Target, a bacterial HTH-type transcriptional regulator: MDSLHPAKREMIEAGGRTAQSFGLSRLLGQIYTLLYLNKGALSLDAIAESLGVSKASVSIACRQLESWGAVKRSWVKGDRRDYYVAETDFRRILGNGLLGSVLKKLDSAKVQIERSLGLLESRAGDSEDAEFLRDRLKEAEEFRNKISRLLDNPIVRTLL

Starting minibinder: MERIVSLFIKILTGNATPEDNDEFYDLYDALSPEEVEEMREIATALTTMVLMGIEELFFGPFN

Modelled complex:
């Protein structure tokens, strides 16, 4: 079993901190960086051993990374275990599922907020509770719309 | 290159002024073809990380 090279360990720690700065768990960043720096795929057991964390935690994190397209499952001839390899092309990560997932969730949130506001207006009077809920739903709607407009920004779209 | 990346972060996070947008276009127009490709790769990585963060922070707890 190979121990981590000090330079690789340093980069894995930095990858964890970078992920945290974007609101992601530290473990997600550490796993991605480990896989990025690894020659070939790693099993869940190998990842867990390299990072000193539970296999259960690694399994959950790998499924999240896979749902974004940040890692891909790989299989080794004669081995039924799940192996993972990093997707290194960020254009593929963005295009293979992540952008679609975020856009779909933004659309779902829009529909849910509009439906809730409609129910509130048809069934509630001017009570303090109804007014509070209405205000919070409108704030949520504006926040969702801000995210949608950021994704539609012409400079962002031109570079992507 | 550091300045144009900083401006892009402002644009991506919704913190850019019209003056920031103008400066971005000026710097972008001055980039070599190699620098344009580097900027696009950086922009893609940053946008990807922001989208991952948006999904984790704002949609994860509410699913």
């Amino acid at each position: 079993m190979d121990s981590l090279h000090p330079a690789k360990r340093e980069m894995i720690e930095a990858g964890g901190r970078t992920a945290q700065s974007f609101g992601l768990s530290r473990l997600l960043g550490q796993i991605y960086t480990l896989l990025y720096l690894n020659k070939g795929a790693l099993s869940l057991d190998a990842i867990a051993e390299s990072l000193g964390v539970s296999k259960a935690s690694v399994s959950i994190a790998c499924r999240q990374l896979e749902s974004w397209g940040a890692v891909k499952r790989s299989w080794v001839k004669g081995d039924r275990r799940d192996y993972y390899v990093a997707e290194t092309d960020f254009r593929r990560i963005l295009g293979n599922g992540l952008l679609g997932s975020v856009l779909k969730k933004l659309d779902s949130a829009k529909v849910q907020i509009e439906r809730s506001l409609g129910l509130l207006e048809s069934r509630a009077g001017d009570s303090e509770d109804a007014e509070f809920l209405r205000d919070r739903l409108k704030e949520a709607e504006e926040f969702r719309n801000k995210i949608s407009r950021l994704l539609d920004n012409p400079i962002v779209r031109t570079l992507l | 290159m550091e300045r144009i990346v900083s401006l892009f972060i402002k644009i991506l996070t919704g913190n850019a002024t019209p003056e920031d947008n103008d400066e971005f276009y000026d710097l972008y127009d001055a980039l070599s073809p190699e620098e344009v490709e580097e900027m696009r790769e950086i922009a893609t990585a940053l946008t990807t990380m922001v989208l991952m963060g948006i999904e984790e922070l704002f949609f994860g707890p509410f699913n």

The site is mostly helical and hydrophobic. The binder's first two helices cover target I155, V156 and L159, while its long third helix runs past target F90, F22, W68 and L98 toward K105 and F143. The binder has 63 residues, so higher numbers always belong to the target, and lower ones belong to the binder unless marked otherwise. All structures and outcomes here are computed predictions, with no binding measured.

## Positions 8 and 21

F8 rests against target I155, V156 and L159, and N21 against I155. Is F8->Y/N21->S likely to strengthen binding?

Yes, the prediction improves, and both substitutions are carried forward. Y8 keeps the same partners, S21 only grazes I155, L46 gains target F22, and L12 leaves V156. These shifts don't clearly explain the gain.

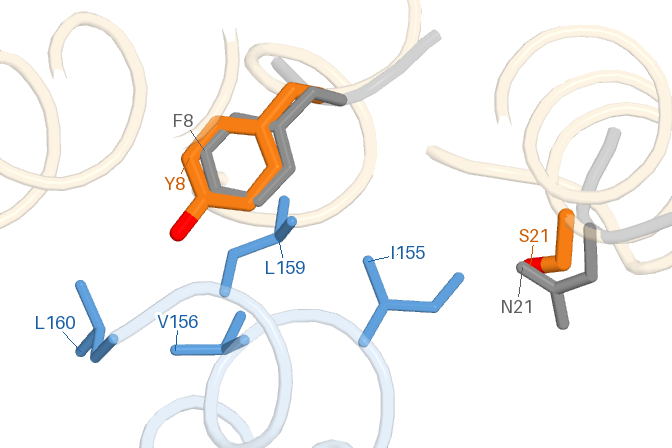
F8->Y/N21->S near target I155, V156 and L159, with old side chains gray, new ones orange and target residues blue. Dashes in these pictures mark polar contacts in a single prediction; some don't hold up in repeat predictions, and the text doesn't count them.

## Along the third helix

T44 lies on target F90, R91 and L94, and I54 on I147, while E41 and G53 hardly reach the target. Quick sanity check on E41->Y/T44->I/G53->T/I54->W: gain, loss, or wash?

A large predicted loss, with no reliable placement of the binder. Every substitution adds bulk, so crowding is plausible, but none can be singled out.

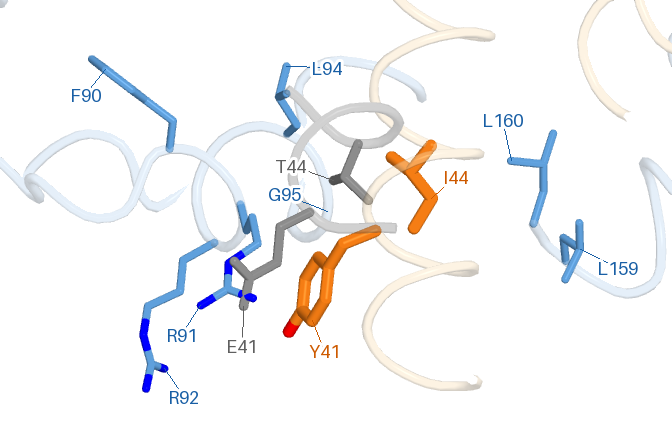
T44->I and E41->Y near target F90, R91 and L94.

## Around 48 and 51

T48 touches target F90 and I93, and L51 sits among L98, L99, V102 and L151. E37 pairs with R91, and N63 brushes K105. Is binding diminished in the E37->D/T48->Y/L51->V/N63->E variant?

Yes, predicted binding is greatly diminished, and no dependable complex emerges. Tyrosine may overfill one spot while valine underfills another, though the added negative charge could also matter.

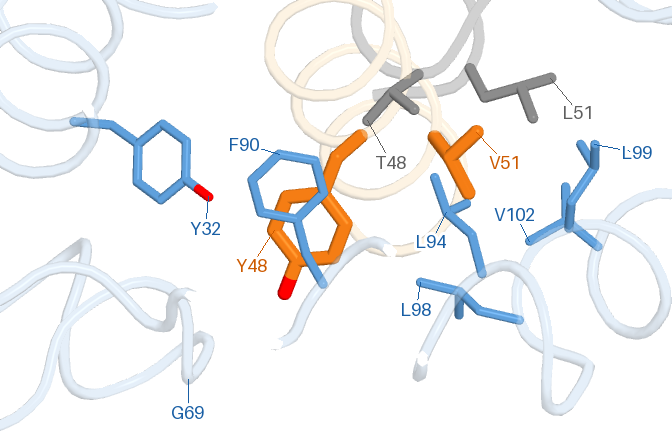
L51->V and T48->Y near target F90, L98, L99 and V102.

## From 44 to 55

E55 hydrogen-bonds to target W68 and S101 and forms a salt bridge with K105. T44 lies by F90, L46 touches target F22, and G53 skims target G23. Does T44->F/L46->I/G53->K/E55->D raise binding?

It doesn't; predicted binding is flat, and the variant is set aside. F44 adds L160, I46 keeps its partner, and K53 bonds to the backbone of target G23. D55 loses S101 but keeps W68 and the salt bridge, suggesting that a shorter acid can serve.

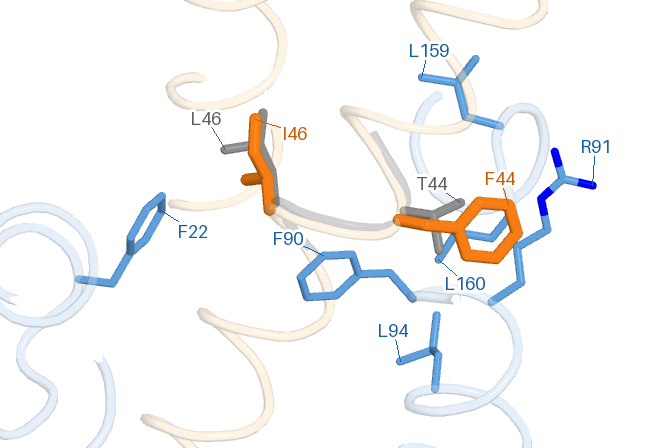
T44->F and L46->I near target F22, F90 and L160.

## Positions 13 and 46

T13 barely reaches target L150, and L46 leans on target F22. Is T13->M/L46->Y likely to strengthen binding?

No, it is predicted to weaken it severely, leaving the binder's position uncertain. Either larger side chain might not fit, but there are no trustworthy contacts to tell which.

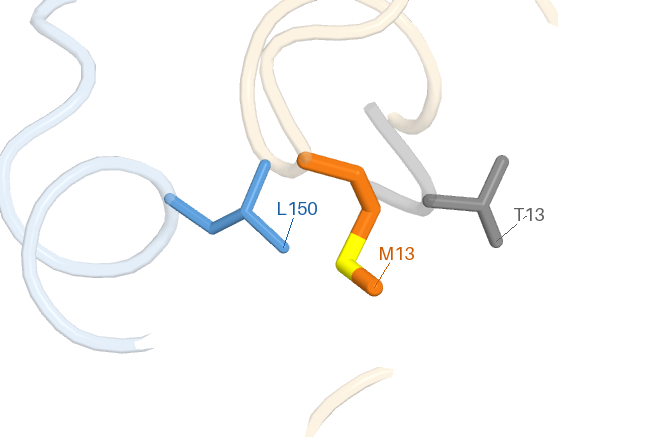
T13->M near target L150, with the variant laid onto the earlier design's pose.

## Two acids and two rings

E55 pairs with target K105, and E56 touches target L24 and W68. F24 covers I155 and L159, and F58 meets F143. Is F24->N/E55->K/E56->D/F58->Y a gain, a loss, or a wash?

A heavy computed loss, without a credible bound arrangement. Lysine at 55 would face the like charge of K105, a likely penalty, and asparagine at 24 would give up hydrophobic cover.

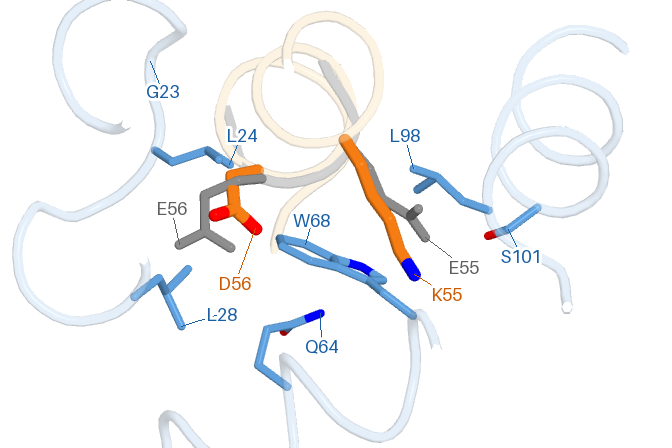
E55->K and E56->D near target L24, W68 and S101.

## Scattered positions

Y25 touches target I155, and T44 touches F90, R91 and L94. S6 and G60 have no lasting partners. Is binding diminished in the S6->A/Y25->R/T44->V/G60->P variant?

No, predicted binding is about the same, and the variant is not kept. R25 still lies on I155, V44 trades L94 for L160, and E37 loses its salt bridge to R91, which therefore seems dispensable.

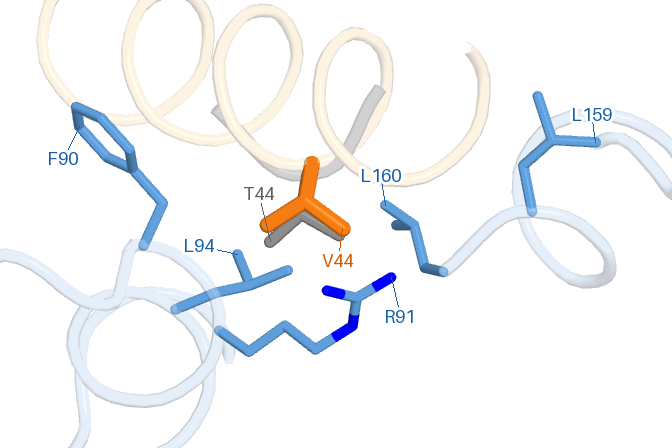
T44->V near target F90, R91 and L160.

## Three rings and a glycine

F24 and Y28 share target L159, F59 lies along K105, and G53 skims target F22, G23 and L24. Does F24->Y/Y28->I/G53->F/F59->D raise binding?

It doesn't; it sharply lowers predicted binding, and the binder finds no convincing seat. Removing the rings at 28 and 59 may cost packing, and a new one at 53 may crowd the target's loop.

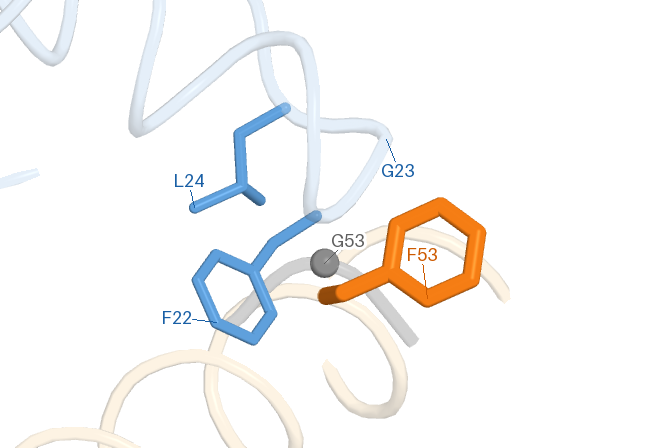
G53->F near target F22, G23 and L24.

## Positions 40 and 63

R40 hydrogen-bonds to the backbone of target T158 and rests on L159, while N63 brushes K105. Is R40->M/N63->D likely to strengthen binding?

No, the expected binding is far weaker, with no reliable complex. Methionine cannot make arginine's hydrogen bond, and both substitutions make the binder more negative, but the cause remains unresolved.

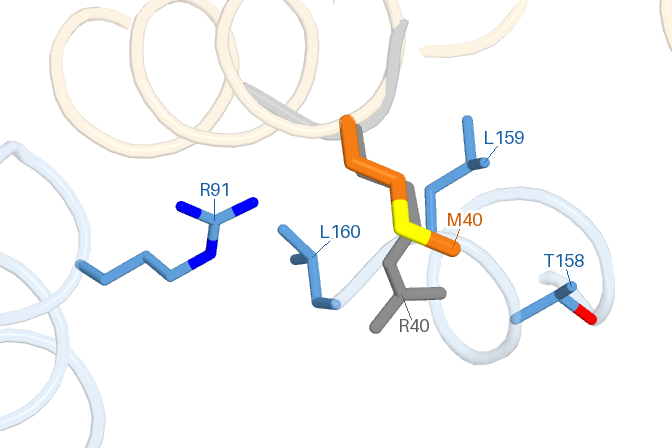
R40->M near target T158 and L159.

## From end to end

Y25 touches target I155, T44 touches F90, R91 and L94, and I4 and N63 make little or no contact. Quick check on I4->L/Y25->K/T44->W/N63->Q: gain, loss, or wash?

A predicted wash, so nothing is carried forward. K25 keeps I155, W44 fits against F90, R91 and L160, and T48 bonds to the backbone of F90. R40 loses its contacts, so their loss alone may not explain the previous result.

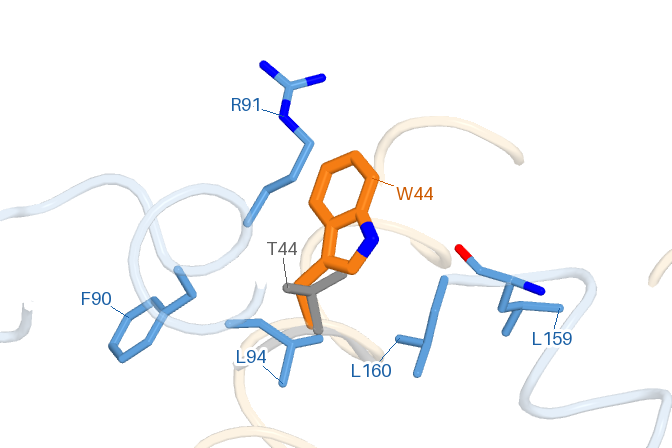
T44->W near target F90, R91 and L160.

## Positions 25, 40, 54 and 59

I54 touches target I147, F59 touches K105, Y25 lies on I155, and R40 bonds to T158. Is binding diminished in the Y25->R/R40->K/I54->Y/F59->L variant?

No, predicted binding is greatly enhanced, and this becomes the best design so far. Y54 spans F143 and I147, L59 nestles among V102, K105 and L106, and the unchanged F58 gains A140, R144 and I147. R25 merely keeps I155 and K40 hardly touches the target, so better packing at the helix's end is the likeliest reason, though no substitution is isolated.

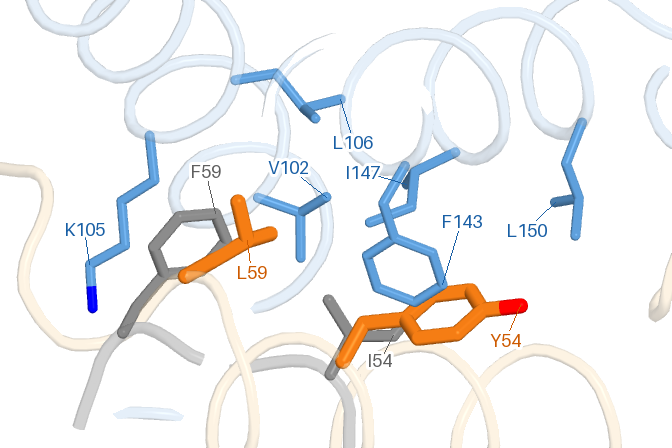
F59->L and I54->Y near target V102, K105, L106, F143 and I147.

## Positions 45 and 55

A45 touches target F90. E55 bonds to W68, S101 and K105 and lies against L98 and V102. Does A45->I/E55->Q raise binding?

It doesn't; modelled binding falls steeply. I45 still meets F90, but Q55, while keeping S101, loses the salt bridge and the bond to W68. With aspartate tolerated and lysine in a failed variant, this suggests that 55 needs a negative charge, although I45 may contribute.

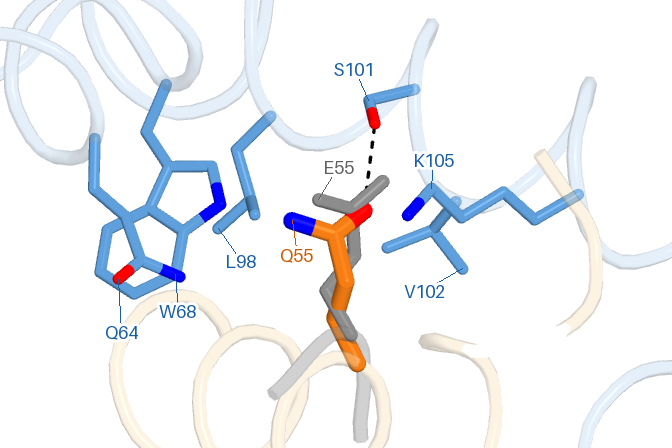
E55->Q near target W68, S101 and K105.

## Positions 44 and 56

T44 rests on target F90 and R91, and E56 on target L24. Is T44->V/E56->K likely to strengthen binding?

No, it is predicted to be neutral and is not kept. V44 adds L160, K56 shifts to W68, E41 pairs with R91, and E55 loses its bond to S101. Charge seems to matter less at 56 than at 55.

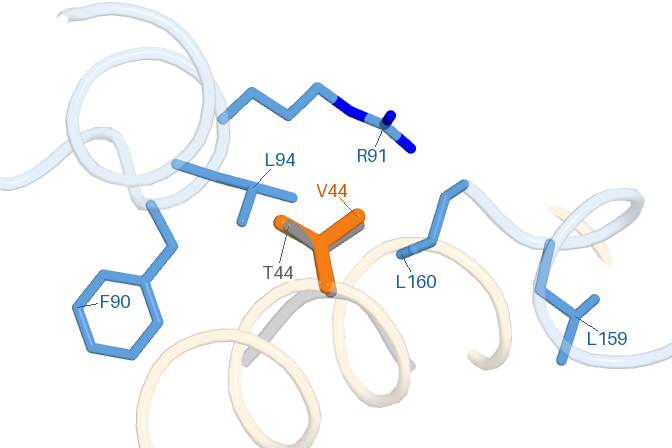
T44->V beside target F90, R91 and L160.

## Positions 8 and 58

Y8 covers target I155, V156 and L159, and F58 sits among A140, F143, R144 and I147. Quick sanity check on Y8->I/F58->W: gain, loss, or wash?

A large predicted loss. I8 retains only L159, whereas W58 keeps its partners and adds A109. Lost coverage at 8 is a likely cause, though tryptophan could also strain the fit.

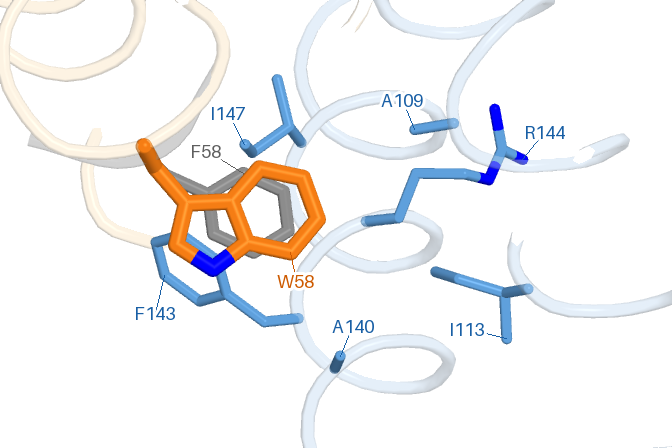
F58->W near target A109, A140, F143, R144 and I147.

## Positions 8 and 53

Y8 again starts on target I155, V156 and L159, while G53 grazes target F22 and L24. Is binding diminished in the Y8->L/G53->Y variant?

Yes, predicted binding is diminished. Y53 settles against target F22, G23 and L24, but L8 holds only L159. Both aliphatic replacements at 8 shed the same contacts, suggesting that it takes a ring to span this patch.

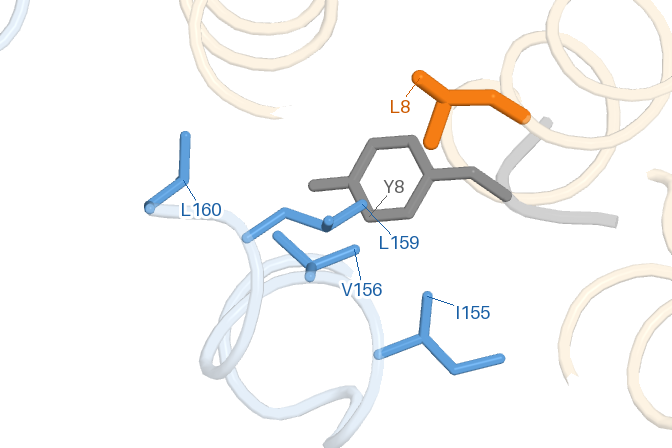
Y8->L near target I155, V156 and L159.

## Positions 12 and 37

L12 touches target L150, and E37 now has no regular partner. Does L12->M/E37->A raise binding?

It doesn't; computed binding is flat, and the best design so far stands. M12 moves to V156 and A37 stays out of contact, so this looks like an even exchange of hydrophobic neighbors.

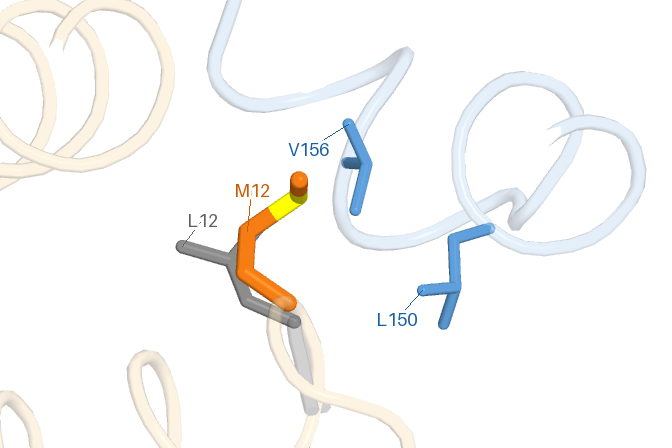
L12->M near target L150 and V156.

## Positions 14 and 57

G14, in a binder loop, makes no lasting contact, and L57 rests on target G23. Is G14->L/L57->N likely to strengthen binding?

Yes, predicted binding improves, and both substitutions are carried forward. L14 reaches F143, K146 and L150, and N57 hydrogen-bonds to the backbone of target G23. Either could help, since leucine covers more hydrophobic surface and an amide suits an exposed loop backbone.

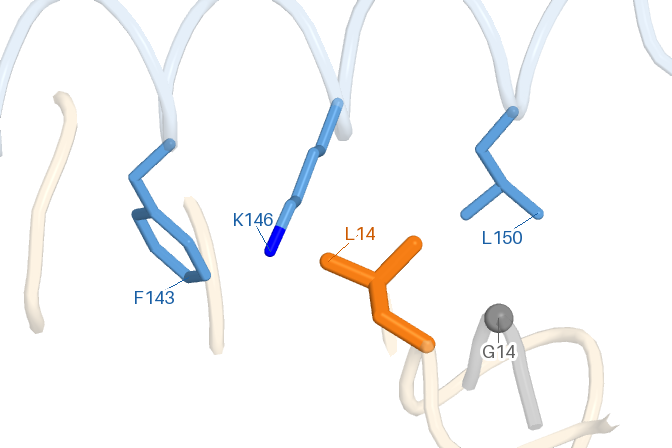
G14->L near target F143, K146 and L150.

## Positions 56 and 62

F62, in the binder's tail, lies across target S108, A109, Q112 and I113, while E56 only skims the area around W68. Is E56->S/F62->S a gain, a loss, or a wash?

A predicted loss. S56 touches W68, but S62 has no steady partner, and F58 loses A140. Since 56 tolerates lysine in another variant, the missing ring is the more probable cause.

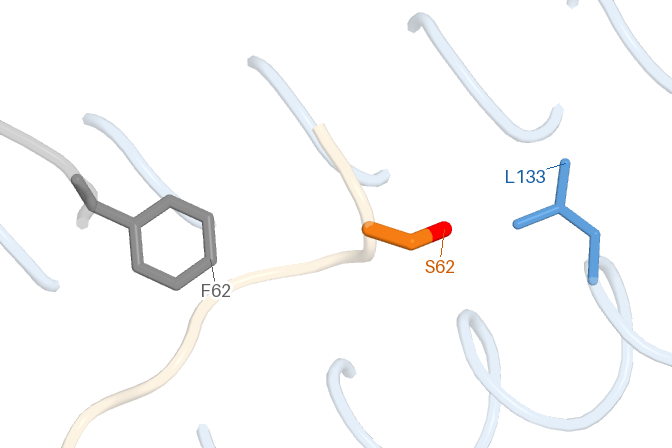
F62->S with target L133, the old binder laid onto the new pose.

## What this target wants

The best design overall carries F8->Y/G14->L/N21->S/Y25->R/R40->K/I54->Y/L57->N/F59->L. It is predicted to bind far better than the start, with a confidently modelled interface.

Its sequence: MERIVSLYIKILTLNATPEDSDEFRDLYDALSPEEVEEMKEIATALTTMVLMGYEENFLGPFN

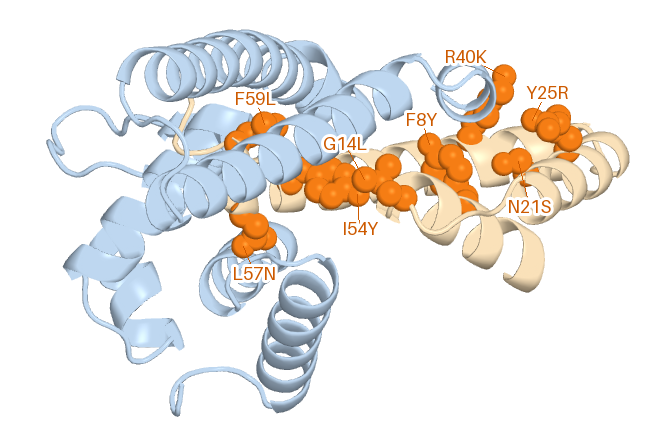
The final complex, with the target pale blue, the binder pale orange and side chains that differ from the start as orange spheres.

The predictions favor broad hydrophobic coverage around a few well-placed polar groups. In the third helix, T48, L51 and M52 cover the area around target F90 and L98. Farther along, the favored combination has rings at 54 and 58 against F143 and I147, leucine at 59 by V102 and L106, and phenylalanine at 62 by A109 and I113. Elsewhere, an aromatic residue at 8 joins F24 and Y28 over the target's I155 to L159 stretch.

The favored polar anchor is an acid at 55, facing W68 and K105. Asparagine at 57, bonding to target G23, is favored together with leucine at 14. Positions 25 and 44 accept varied side chains.

The predictions discourage removing the charge at 55 or the rings at 8 and 62. Tyrosine at 46 or 48, valine at 51, methionine at 40 and acids at 59 or 63 also merit caution, although each appears only alongside other substitutions.